# Side-chain swaps in a minibinder against a Deinococcus diphosphokinase

The target is 2-amino-4-hydroxy-6-hydroxymethyldihydropteridine diphosphokinase from Deinococcus.

Target sequence: MSLALIALGGNLGDVVSSFQFALDWLDELGTIQGKSSLYRTIPVGVVDAQEDYLNAVVSLETTLVPEELLEELLNIEHARGRERFIKNGARTLDLDLLAYDDLVLNTERLTLPHPRMWERAFVLKPLGDILPDWVHPLKGQKVWEAVSGLDLEGVELEAEVW

Starting binder: QKFFPRDLSEEELRRFFRFLSGMNDYLMRERKELKRRQEAGDGEDEEELQREMEVWRALRRRFFALVHDFNEQRERLERRQQ

All structures and binding changes described here are computed predictions, and none has been checked by experiment.

1. The first step applies E78A to the starting binder, which serves as the template, or best design so far. Binder E78, on helix 2, has no persistent contact with the target. Computed binding is essentially unchanged, and the template stays. Alanine makes no contact either, and binder F70 loses touch with target F85 at no apparent cost.

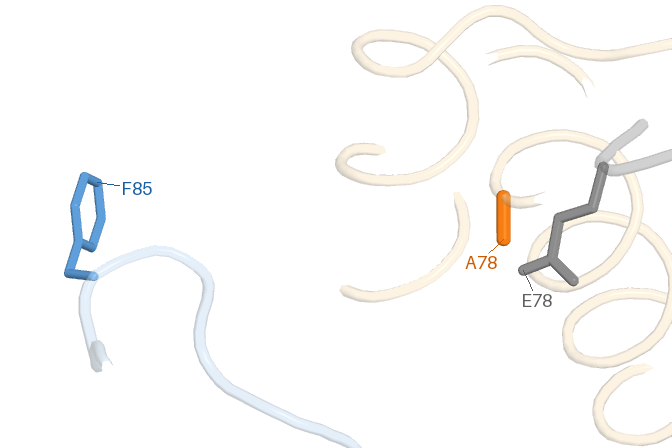
E78A near target F85, with the old side chain in gray, the new one in orange and target residues in blue. Each close-up shows one of several predicted models, with close polar atoms joined by dashes; the text follows the consensus of the predictions, so the two can differ.

2. N24A shortens a helix 1 residue that lies against target F21 and W25 and hydrogen-bonds to the latter. The calculation strongly favors the swap, and this design becomes the template. A24 touches only F21. Elsewhere, binder F17 reaches target R80 and binder K32 forms a salt bridge with target D24, while binder F63 leaves W25. A small, nonpolar, helix-friendly residue may seat better against these rings than an amide, even without the hydrogen bond.

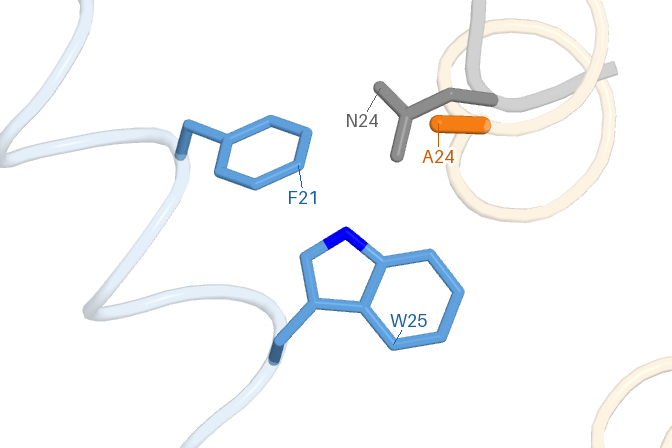
N24A with target F21 and W25.

3. F64Y adds a hydroxyl to a helix 2 ring that rests on target W25 and N75. The variant is predicted to bind much more weakly and is dropped. It cannot be placed reliably on the target, so its contacts are unknown. The site may lack room, or a polar partner, for the hydroxyl.

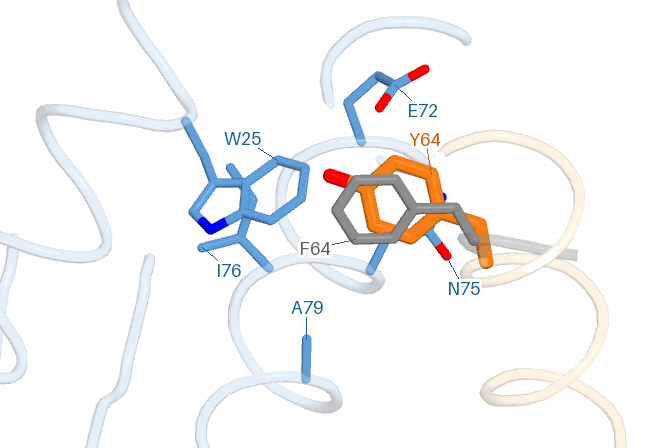
F64Y among target W25, E72, N75, I76 and A79.

4. W56Q replaces a helix 2 indole that contacts target W25 and E28. Computed binding goes down, so tryptophan stays. Q56 loses hold of the target, and binder R60 gives up its salt bridge to target E72. Contacts gained by binder R31, F63 and F64 do not compensate, probably because glutamine cannot cover the same surface as the broad ring.

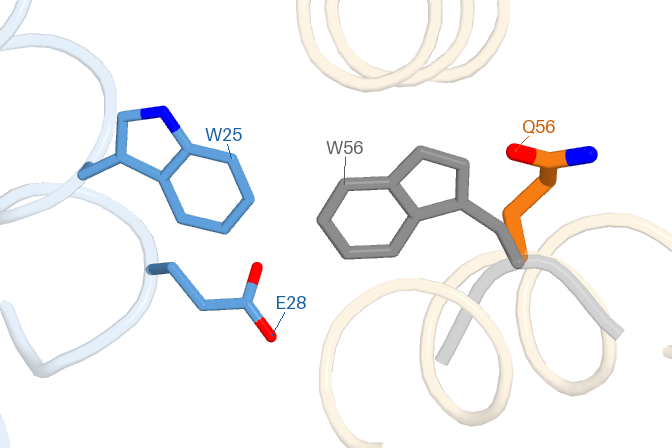
W56Q with target W25 and E28.

5. E78D shortens binder E78, which in the current template forms a salt bridge with target R84. The swap is expected to reduce affinity and is not kept. D78 makes no lasting contact. The lost bridge may contribute, but aspartate is also a poorer helix former than glutamate or alanine, so the contacts alone do not settle the cause.

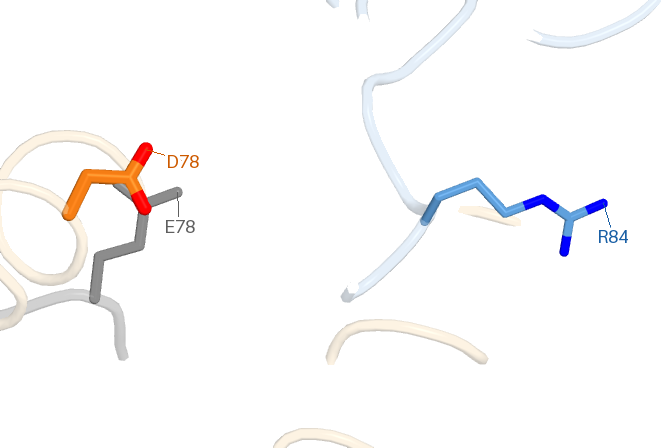
E78D with target R84.

6. E78R reverses the charge of the same partner of target R84. The calculation shows no clear preference, and E78 is retained. R78 does not engage the target, binder E10 and R14 part from target F85, and binder K32 loses its close fit with target D24. The R84 bridge thus appears dispensable, making helix stability the likelier explanation for the aspartate result.

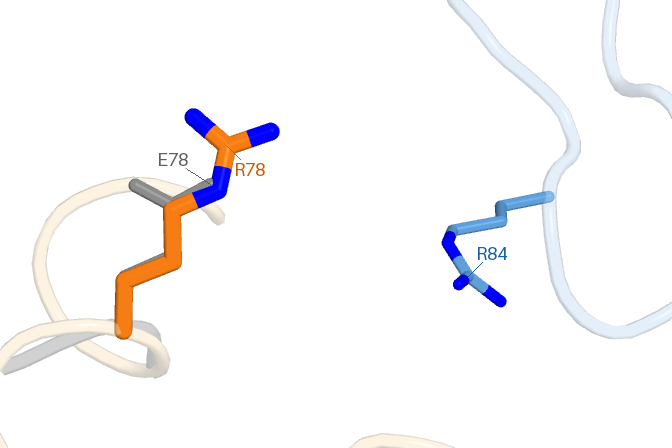
E78R with target R84.

7. R57I puts a branched hydrocarbon in place of a helix 2 arginine that is salt-bridged to target E28. Predicted affinity holds level, and the template stands. I57 makes no regular contact. The bridge seems to add little, perhaps because binder R31 also pairs with E28.

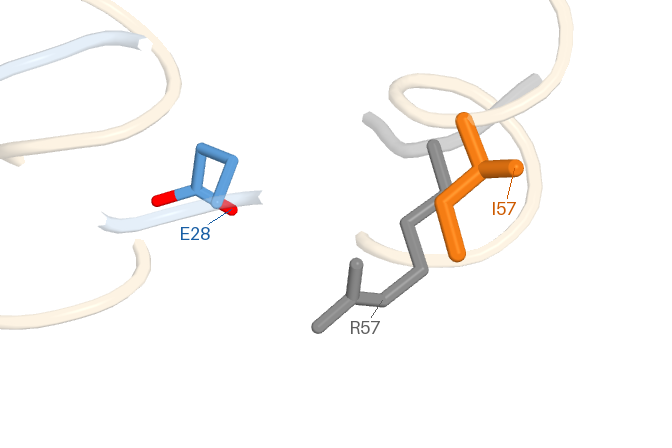
R57I with target E28.

8. F64L exchanges the binder ring lying on target W25 and N75 for an aliphatic side chain. Computed binding falls sharply, and the swap is discarded. As with tyrosine, no trustworthy bound arrangement emerges. Together the two variants suggest that the site needs the flat, wholly nonpolar shape of phenylalanine, and that neither aromaticity nor hydrophobicity alone suffices.

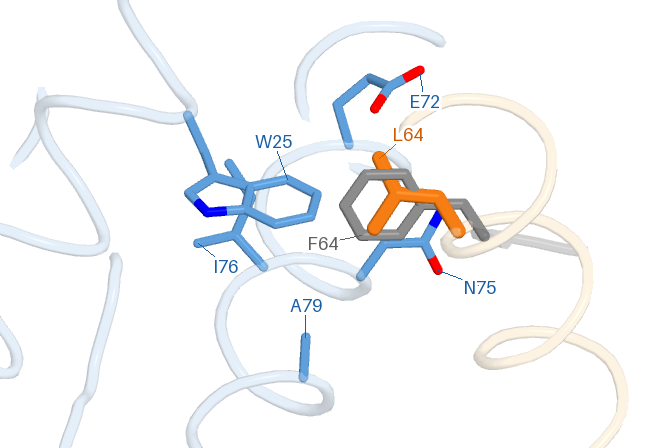
F64L among target W25, E72, N75, I76 and A79.

9. R14M removes the charge from a helix 1 residue that touches target F85. The variant is predicted to bind about as tightly as the template and is not adopted. M14 still meets F85, while binder F17 gains target R82 and binder K32 loosens against target D24. Either long side chain can apparently supply the contact with this ring.

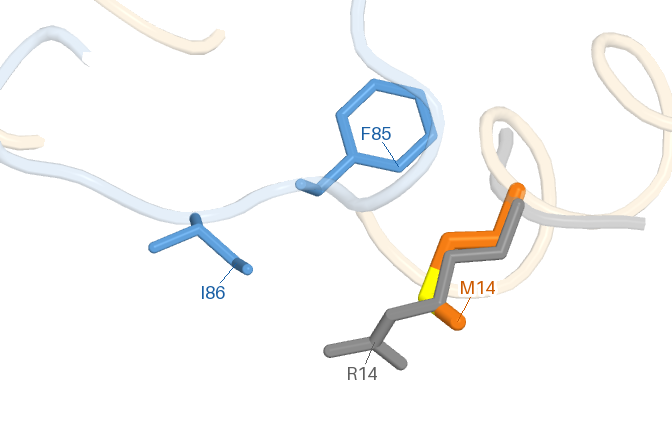
R14M with target F85 and I86.

10. H68R lengthens a helix 2 residue that has no consistent partner on the target. The swap is expected to enhance affinity and joins N24A in the template. R68 hydrogen-bonds to target N75, although binder E10 loses contact with target F85. Arginine probably spans a gap that histidine cannot, adding a polar link to a residue that binder F64 already touches.

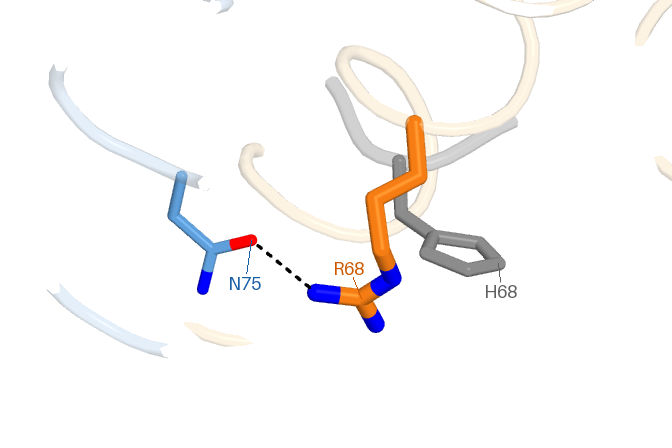
H68R with target N75.

11. R31F replaces a helix 1 arginine that lies along target E28 and forms a salt bridge with it. This design is predicted to bind more tightly and becomes the template. F31 still rests against E28, and binder R60 now contacts that glutamate and bridges to it. The ring may cover the glutamate's carbon chain well while R60 takes over the charge pairing.

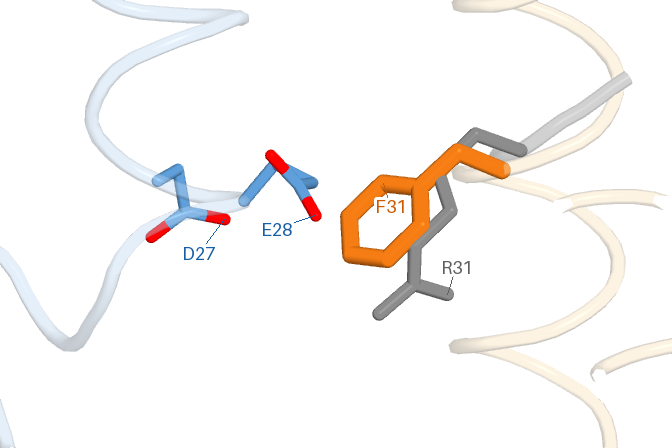
R31F with target D27 and E28.

12. F17A removes a helix 1 ring that contacts target A79, R80 and R82. Computed binding stays about the same, and the swap is not carried forward. A17 keeps only R82, while binder R14 picks up target F85. Despite its spread of contacts, the ring seems to contribute little.

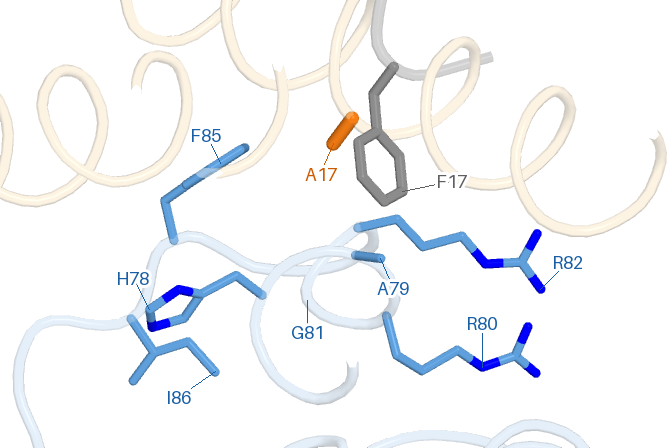
F17A with target A79, R80, R82 and neighboring residues.

13. L27M alters a helix 1 leucine that sits against target W25. No appreciable change in affinity is expected, so leucine remains. M27 keeps the contact, suggesting that either nonpolar side chain of this size serves.

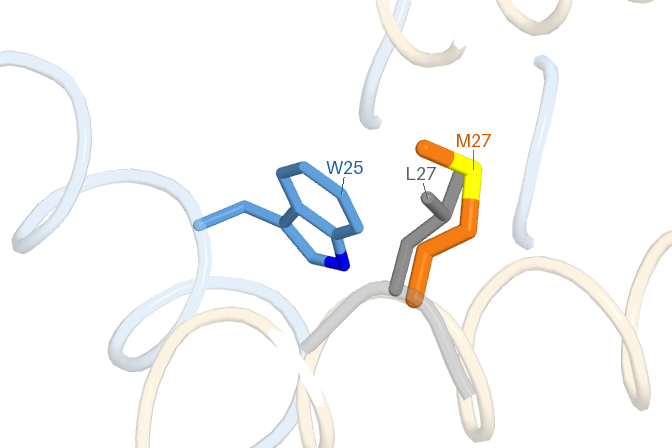
L27M with target W25.

14. R74E reverses the charge of a helix 2 residue adjoining target F85. The calculation neither favors nor disfavors it, and the template is kept. E74 also touches F85, so the contact probably depends on nonpolar atoms rather than on charge.

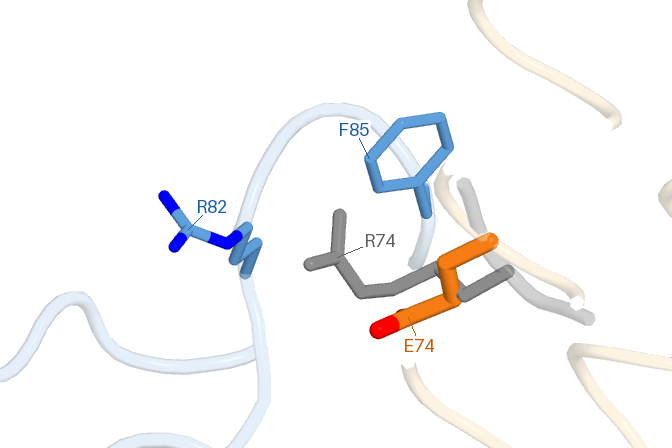
R74E with target R82 and F85.

15. V67K introduces a long, charged side chain where the helix 2 valine meets target H78 and A79. The swap is heavily disfavored by the calculation and is rejected. The binder's placement becomes too uncertain to assign contacts. Lysine likely crowds a close-fitting site or buries its charge there.

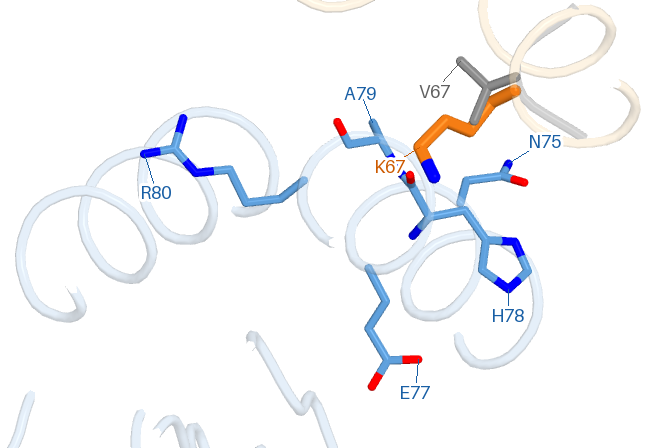
V67K laid onto the template's pose, with target H78, A79 and neighboring residues.

16. R74A trims the binder arginine beside target F85 to a methyl group. Computed binding is again level, and R74 stays. A74 touches both R82 and F85 of the target. Binder N71 gains a hydrogen bond and binder E78 a salt bridge to target R82, and binder Q81 hydrogen-bonds to target R84. These polar links, perhaps exposed to water, bring no net predicted benefit.

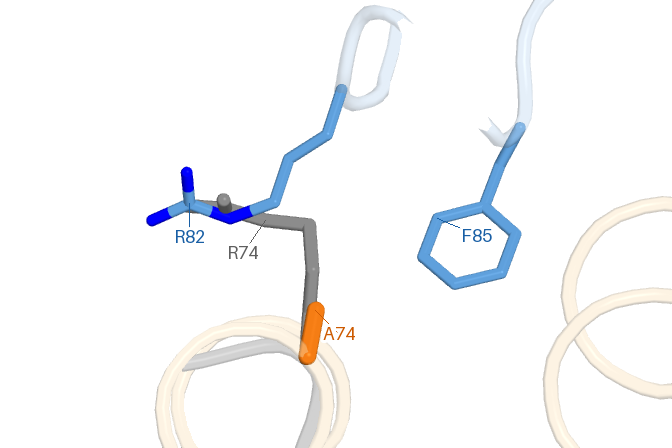
R74A with target R82 and F85.

17. F17N places a small amide where the binder ring meets target A79, R80 and R82. Predicted affinity is comparable to the template's, which is retained. N17 only grazes target G81 and E83. As with alanine, the result suggests that the interface does not depend on this ring.

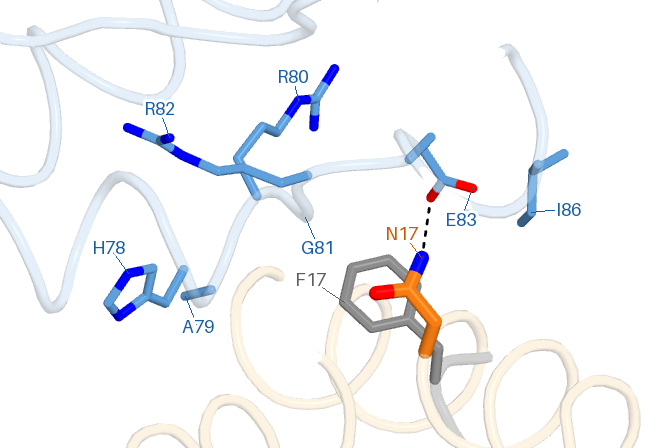
F17N with target R80, G81, R82, E83 and neighboring residues.

The best design overall is N24A/R31F/H68R. It is predicted to bind much more tightly than the starting binder, and its interface is modelled with confidence.

Final binder: QKFFPRDLSEEELRRFFRFLSGMADYLMREFKELKRRQEAGDGEDEEELQREMEVWRALRRRFFALVRDFNEQRERLERRQQ

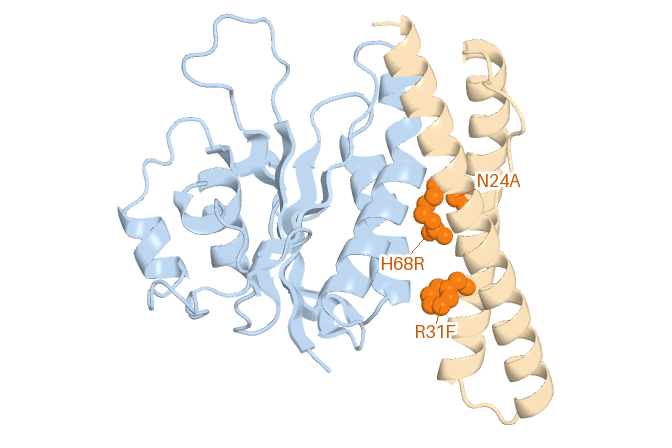
The final complex, with the target in pale blue, the binder in pale orange and the side chains that differ from the start as orange spheres.

The predictions favor a binder that fits closely around target F21, W25 and E28 and along the helical stretch from N75 to A79. On binder helix 2, they favor phenylalanine at 64 against W25 and N75, compact nonpolar valine at 67 against H78 and A79, and a broad ring at 56 against W25 and E28. Arginine at 68 adds a hydrogen bond to N75. On helix 1, they favor alanine at 24 beside F21, a medium-sized nonpolar residue at 27 against W25, and phenylalanine at 31 over E28, whose charge is met by binder R60.

Binder positions 14, 17, 57 and 74 tolerate the swaps tried, and the salt bridges from positions 31, 57 and 78 appear expendable. The predictions argue most strongly against tyrosine or leucine at 64, lysine at 67 and the original asparagine at 24, and also against glutamine at 56 and aspartate at 78.